Target, Peptidase M15C domain-containing protein from Sphingobacteriaceae: MKNTPAGVHPIITEGYRSFAESDKLYAQGRTAPGAIVTNAQSGSSYHNYGLAIDFALVVDGQTNWDEHHPNWMTVVNIFKKHGFTWGGDFAGSFKDYPHLEMRFGYNWRDLLALHNTNQFIPRTTYVRI

Starting minibinder: MPLFVERITLEHDGRRRRVTVEVVEVRGDYSTVRFRFPDGSVVTRRYRLSLILAFFAASSPEDAAVVLEELLRR

This is the structural model for those sequences.
Amino acid sequence: MKNTPAGVHPIITEGYRSFAESDKLYAQGRTAPGAIVTNAQSGSSYHNYGLAIDFALVVDGQTNWDEHHPNWMTVVNIFKKHGFTWGGDFAGSFKDYPHLEMRFGYNWRDLLALHNTNQFIPRTTYVRI
Amino acid sequence: MPLFVERITLEHDGRRRRVTVEVVEVRGDYSTVRFRFPDGSVVTRRYRLSLILAFFAASSPEDAAVVLEELLRR
Repeated sequence: MKNTPAGVHPIITEGYRSFAESDKLYAQGRTAPGAIVTNAQSGSSYHNYGLAIDFALVVDGQTNWDEHHPNWMTVVNIFKKHGFTWGGDFAGSFKDYPHLEMRFGYNWRDLLALHNTNQFIPRTTYVRI
Repeated sequence: MPLFVERITLEHDGRRRRVTVEVVEVRGDYSTVRFRFPDGSVVTRRYRLSLILAFFAASSPEDAAVVLEELLRR
């Protein structure tokens, strides 16, 4: 990304998440040990279809998760200009500041239907749209 | 100049090659993508943004390589 100051750039920290991975995360703190880390079951996240990424900043060579950093919104605004929906704009009090998703006019139920009919990029489980 | 750049090693024509993938423009649901090969050749194509997103969102180098191979198949 060339639209940020020298020494600051975004990195993708999470992307595609399989249904199995989502099920494993959802089980944590419920049927498996650990803290609860998500309320999203498999299939309800755009991550499950290869249509979402989480990002963080790299500031002077160090990963920085400070959503108050001035360039956090610089990155978000670039993605929003290209049609991404930002998790910081989610309705209600629940916010997901690293999260960026591109919906392409599909809700997650539409995407689940494509997944269940194997509409994938060949040799992957990433939905083809 | 490019919006996004990634370098990946893939197997092409029975050889491991380092390919640079550059997103140079996004308009609506489509992107213009430039592929730079080690021999200096350049291929420019347009793809649905969802395919390019899958490449950058790939959870492993193996998945990224598979998506890239599919993008280059034509």

All structures and mutation effects described here were computed rather than measured.

## Trial 1: P61->E

Binder P61, in helix 2, had no steady contact with the target. With P61->E, predicted affinity was neither raised nor lowered. The glutamate also found no partner, which probably explains the indifference, although binder A58 now packed on target Y126. The starting design remained the parent sequence.

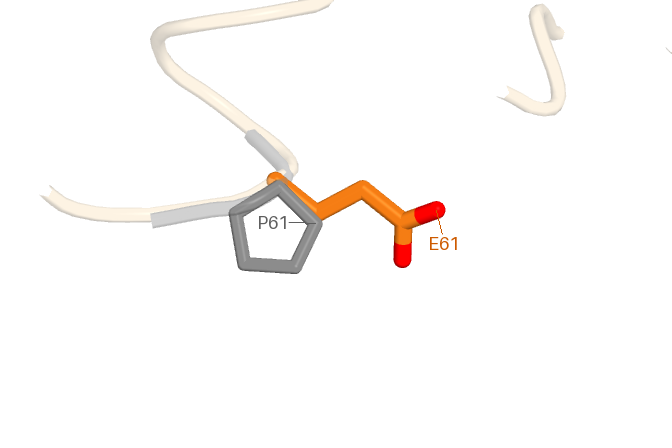
P61->E, with the old side chain gray and the new one orange; target residues, blue in other close-ups, are too distant to be drawn. Each close-up shows one of several predicted models, with close polar atoms joined by dashes; a bond that most other predictions lack is treated as absent in the text.

## Trial 2: E70->L

Binder E70, in helix 2, rested on target loop residues I121 and P122. The E70->L variant was predicted to bind about as well as the parent sequence. Leucine kept only P122, while binder F4 gained target I12. The charge seemed dispensable at this stage, but the mutation was not kept.

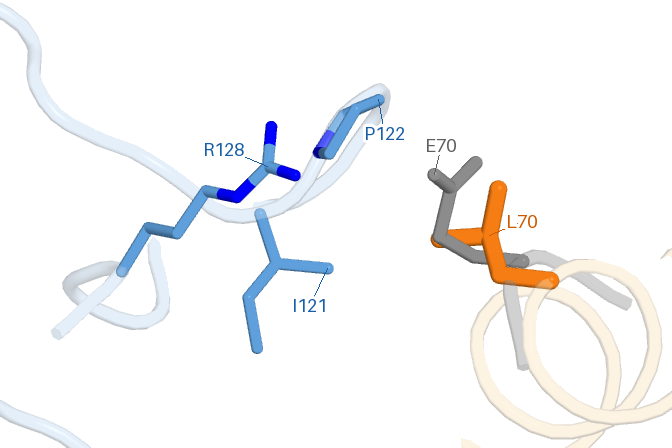
E70->L with target I121, P122 and R128.

## Trial 3: L49->Y

Binder L49, in helix 1, packed against target F104. When L49->Y was made, modelled recognition of the target deteriorated, and the mutation was dropped. The binder could not be placed reliably, so the cause was unclear, though a bulky ring may have crowded F104.

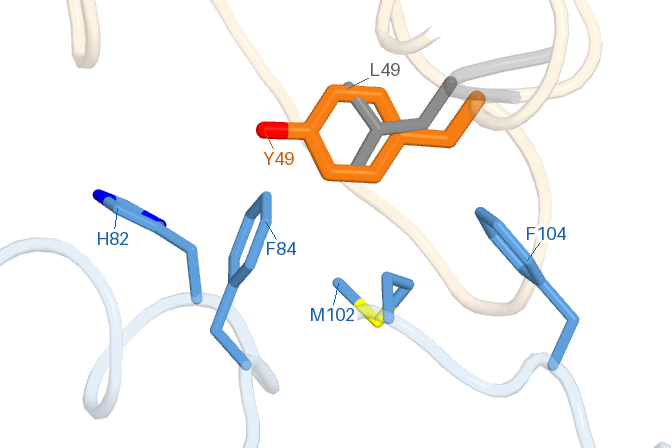
L49->Y with target H82, F84, M102 and F104.

## Trial 4: L53->A

Binder L53, in helix 1, lay against target L51 and F84. Compared with the parent sequence, L53->A was predicted to reduce affinity sharply. No dependable binding position emerged. A methyl group probably could not fill the hydrophobic space that leucine had occupied, and leucine stayed.

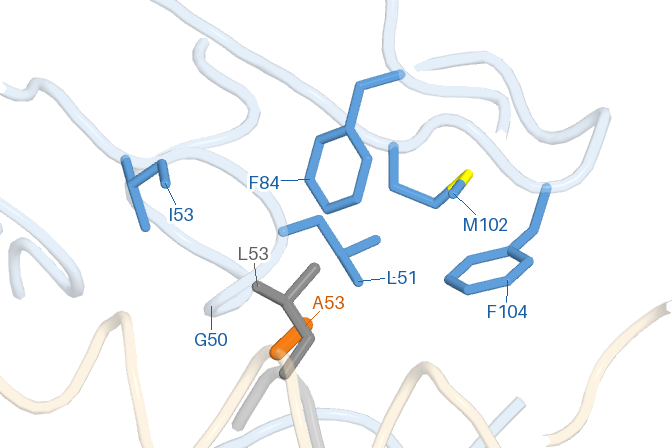
L53->A with target L51, I53, F84 and M102.

## Trial 5: A58->S and E70->L

Binder A58, in the loop after helix 1, grazed target Y126, and binder E70 packed on target I121 and P122. With A58->S and E70->L in place, the binder was expected to bind far worse. Its placement became uncertain, and the pair was discarded. Since E70->L alone had been neutral, suspicion fell on the serine or on the combination.

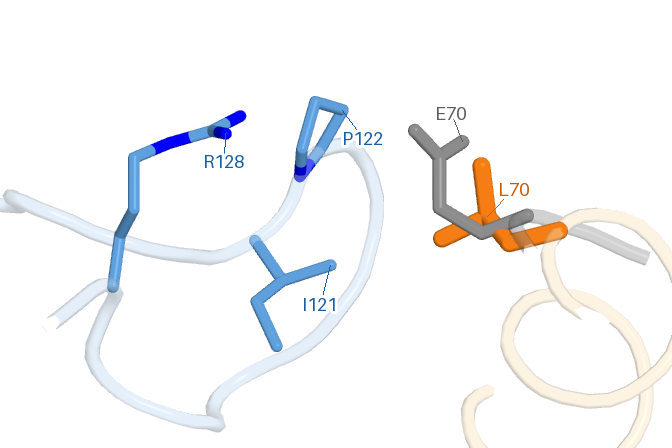
E70->L with target I121, P122 and R128.

## Trial 6: V67->I

Binder V67, in helix 2, made only marginal contact with target T124. V67->I strengthened the predicted interaction. Isoleucine packed on target Y126, as did binder A58, suggesting that one extra carbon improved the nonpolar enclosure of that ring. This variant became the parent sequence.

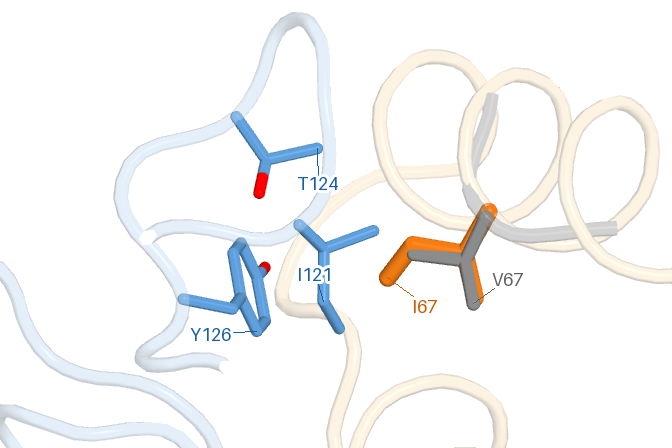
V67->I with target I121, T124 and Y126.

## Trial 7: V26->I and L51->Y

Binder V26, in strand 2, touched target H82, and binder L51, in helix 1, touched target I121. With V26->I and L51->Y together, predicted affinity rose.

Both old contacts survived, and the tyrosine also packed on and hydrogen-bonded to target R128, although binder R48 lost a hydrogen bond to the backbone of target I129. A ring bearing a hydroxyl suits arginine's long stem and polar tip, but neither mutation was tested alone. Both were carried forward.

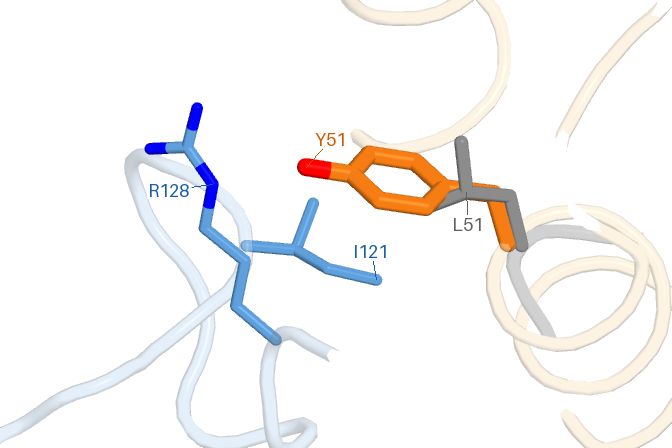
L51->Y with target I121 and R128.

## Trial 8: D63->S

Binder D63, in helix 2, both packed on and hydrogen-bonded to target Y126. The D63->S variant was predicted to bind worse and was set aside. Serine kept the packing but lost the hydrogen bond, perhaps for lack of reach. Binder V66 also came away from target T124, and binder E70 from target I121.

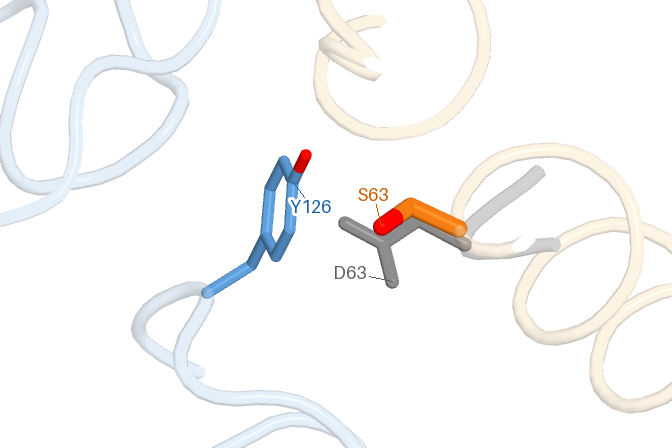
D63->S with target Y126.

## Trial 9: A58->I

Binder A58 sat at the edge of target Y126, touching it lightly. After A58->I, modelled recognition deteriorated severely. The complex had no trustworthy arrangement to inspect, but the loop may have lacked room for a branched side chain. Alanine was retained.

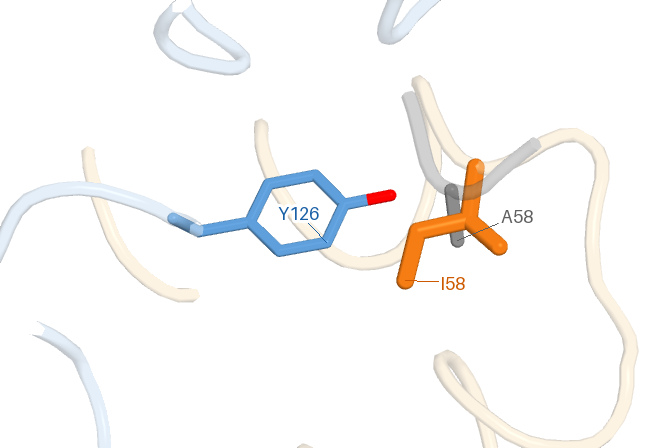
A58->I with target Y126.

## Trial 10: M1->I and R48->N

Binder M1, at the N terminus, packed on target K2, while binder R48, in strand 4, brushed target I129. Together, M1->I and R48->N were predicted to reduce affinity, and neither was kept. Isoleucine only skimmed K2, and asparagine only skimmed target F104. Thinner peripheral packing may have mattered, but the two effects could not be separated.

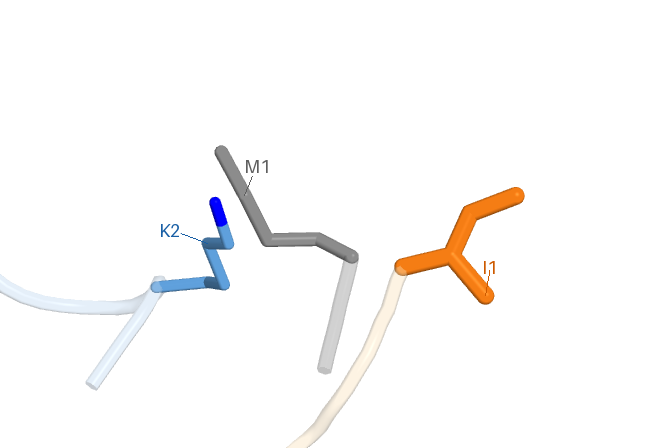
M1->I with target K2.

## Trial 11: L3->P and L53->A

Binder L3, in strand 1, lightly touched target M1 and H82, and binder L53 packed on target L51 and F84. With L3->P and L53->A in place, much poorer binding was expected, and the pair was rejected.

Proline made no steady contact, and alanine exchanged the leucine's partners for target M102. New contacts elsewhere, from binder M1, L49 and A57 to target I78, M102 and G50 respectively, did not compensate. Proline can disrupt a strand, but the earlier result for L53->A alone suggested that it could account for the loss.

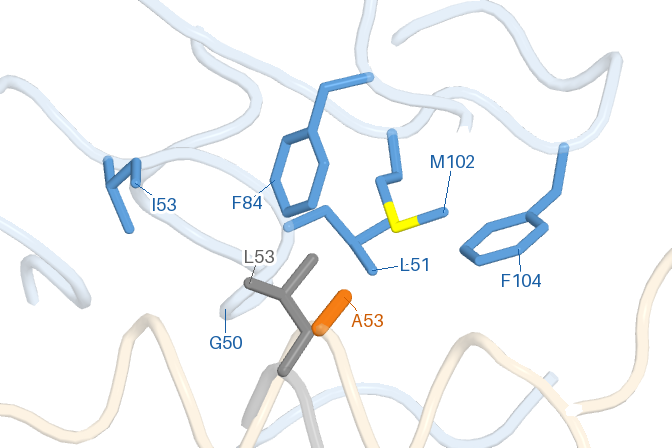
L53->A with target L51, I53, F84 and M102.

## Trial 12: A58->T

Binder A58 still had only slight contact with target Y126. A58->T weakened the predicted interaction and was not adopted.

Threonine packed on and hydrogen-bonded to Y126, and binder L49 gained target M102. However, neighboring binder S59 lost both its packing on target Y16 and its backbone hydrogen bond to Y126. The larger residue apparently gained its contacts by disturbing the loop.

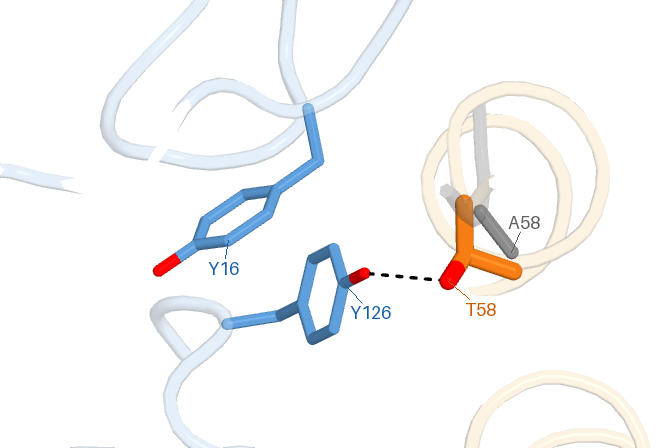
A58->T with target Y16 and Y126.

## Trial 13: S50->I and I67->Y

Binder S50, in helix 1, lay against target F104 and I129, and binder I67 against target Y126. With S50->I and I67->Y, predicted affinity fell far below that of the parent sequence. The binder's position was left unresolved. Both mutations added bulk at existing contacts, so either might have caused crowding, and both were dropped.

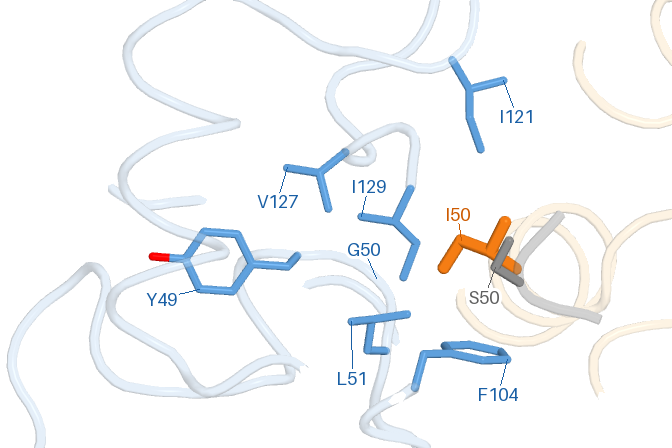
S50->I with target L51, F104, I121 and I129.

## Trial 14: M1->K and A58->L

Binder M1 packed on target K2, and binder A58 grazed target Y126. The variant with M1->K and A58->L was predicted to bind far worse and was discarded. No reliable docking was obtained. Repulsion between the lysines was possible, and crowding at position 58 fitted the earlier replacements there, but neither cause was isolated.

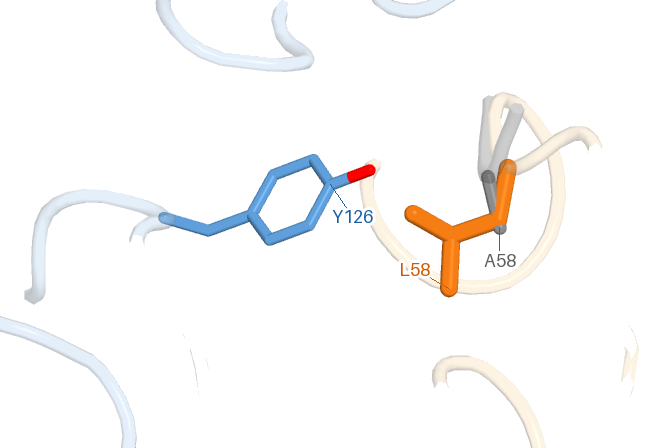
A58->L with target Y126.

## Trial 15: F4->M

Binder F4, in strand 1, packed on F79 in a target helix. When F4->M was made, modelled recognition improved, giving a new parent sequence.

Methionine kept the F79 contact. Binder L49 gained target M102, binder F56 gained target I12, and binder E70 formed a salt bridge with target R123, while binder S50 lost target I129. A flexible side chain may have let the whole binder settle more closely than the rigid ring had allowed.

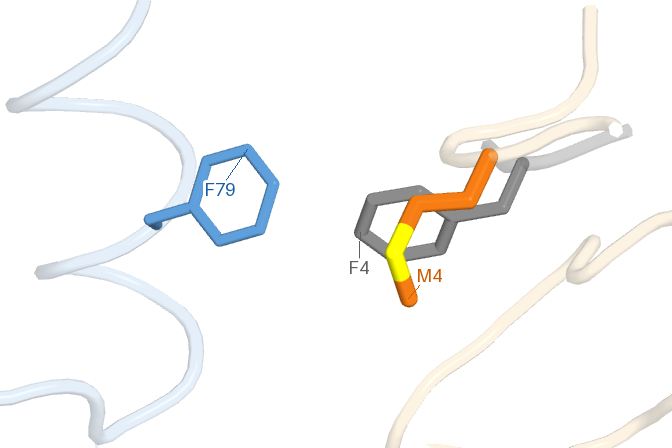
F4->M with target F79.

## Trial 16: I26->E

Binder I26 rested against target H82. Compared with the parent sequence, I26->E was predicted to reduce affinity greatly, so isoleucine stayed.

Glutamate kept the packing and added a hydrogen bond to H82, and binder S50 regained target I129. However, binder F56 lost target I12, and binder A57 lost target G15. The cost of partly burying a charge near hydrophobic residues may have outweighed the new bond.

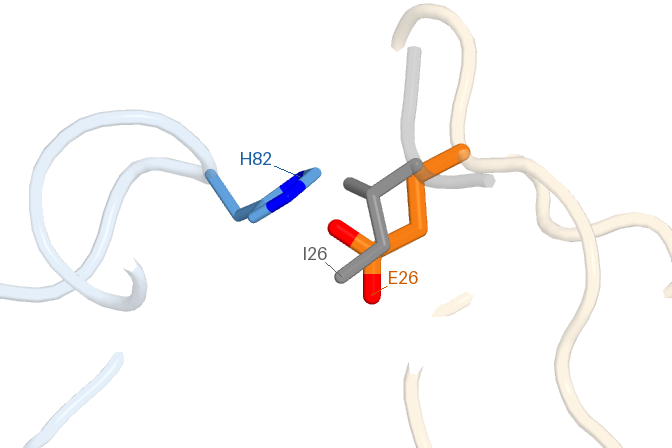
I26->E with target H82.

## Trial 17: D63->L

Binder D63 held target Y126 through packing and a hydrogen bond. With D63->L in place, the binder was expected to bind far worse, and the mutation was rejected.

Leucine packed on target T124 and Y126 but could not form the bond. Binder S59 lost target Y16, and binder V66 lost T124. Serine had lost the same hydrogen bond, suggesting that it helped align this part of the interface.

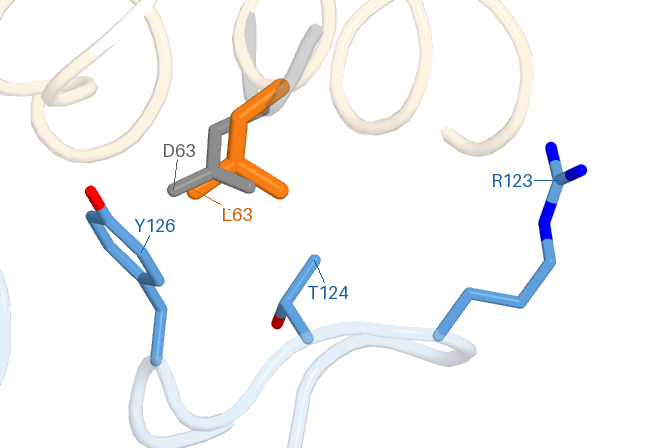
D63->L with target R123, T124 and Y126.

## Trial 18: L49->A

Binder L49 by now packed on both target M102 and F104. L49->A strengthened the predicted interaction and entered the parent sequence.

Alanine kept only F104, but the binder's sheet gained contacts: L3 with target F79, E25 with target H82, and I26 with target F84 in place of its packing on H82. Given the earlier loss with tyrosine, bulk at position 49 had probably held the two surfaces apart.

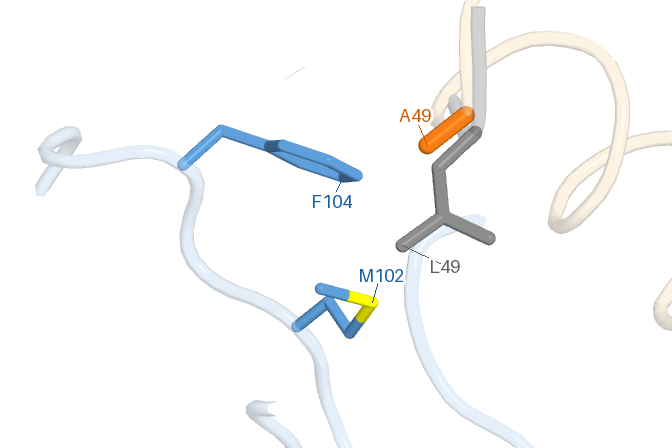
L49->A with target M102 and F104.

## Trial 19: A57->I and E70->D

Binder A57, in helix 1, packed on target G15 and G50 and shared a backbone-to-backbone hydrogen bond with target Y16. Binder E70 packed on target I121 and P122 and formed a salt bridge with R123. With A57->I and E70->D, predicted affinity dropped steeply, and neither was kept.

Isoleucine added target I53 but lost the backbone bond, while aspartate lost the salt bridge and only brushed P122. Binder I67 gained target T124, but binder L53 lost target M102, binder F56 lost target I12, and binder D63 lost its bond to target Y126. Crowding at 57 and shorter reach at 70 were both plausible causes.

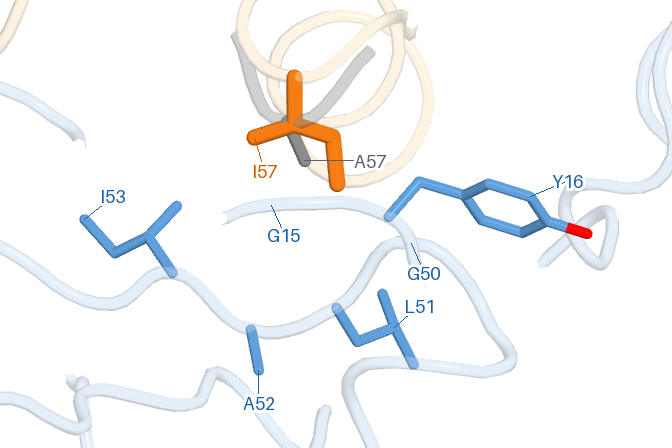
A57->I with target G15, Y16, G50 and I53.

## The final design

The best design came from trial 18 and carried F4->M, V26->I, L49->A, L51->Y and V67->I. It was predicted to bind far better than the starting design, with a confidently modelled interface.

Final sequence: MPLMVERITLEHDGRRRRVTVEVVEIRGDYSTVRFRFPDGSVVTRRYRASYILAFFAASSPEDAAVILEELLRR

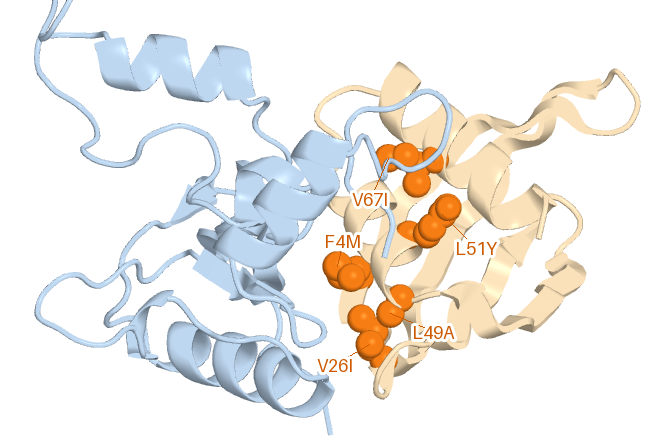
The final complex, with the target pale blue, the binder pale orange and the side chains that differ from the start as orange spheres.

## What this target wants

The predictions favored closely fitted hydrophobic packing: binder L53 against target L51, F84 and M102, flexible binder M4 against target F79, and nonpolar binder I26 beside target F84 and M102. Target Y126 was a second focus, best served by an aspartate hydrogen bond from binder position 63, isoleucine at 67 and the backbone of S59. At the edge, binder Y51 engaged target R128, and binder E69 and E70 paired with target R123, though the individual value of these contacts was not established.

Small residues were favored at binder 49 and 58, and possibly at 50 and 57, which were changed only alongside other positions. The predictions argued against shrinking binder L53, placing glutamate at 26, removing the hydrogen bond at 63 or enlarging A58. Even a new hydrogen bond came with weaker predicted binding when established contacts were lost along the way.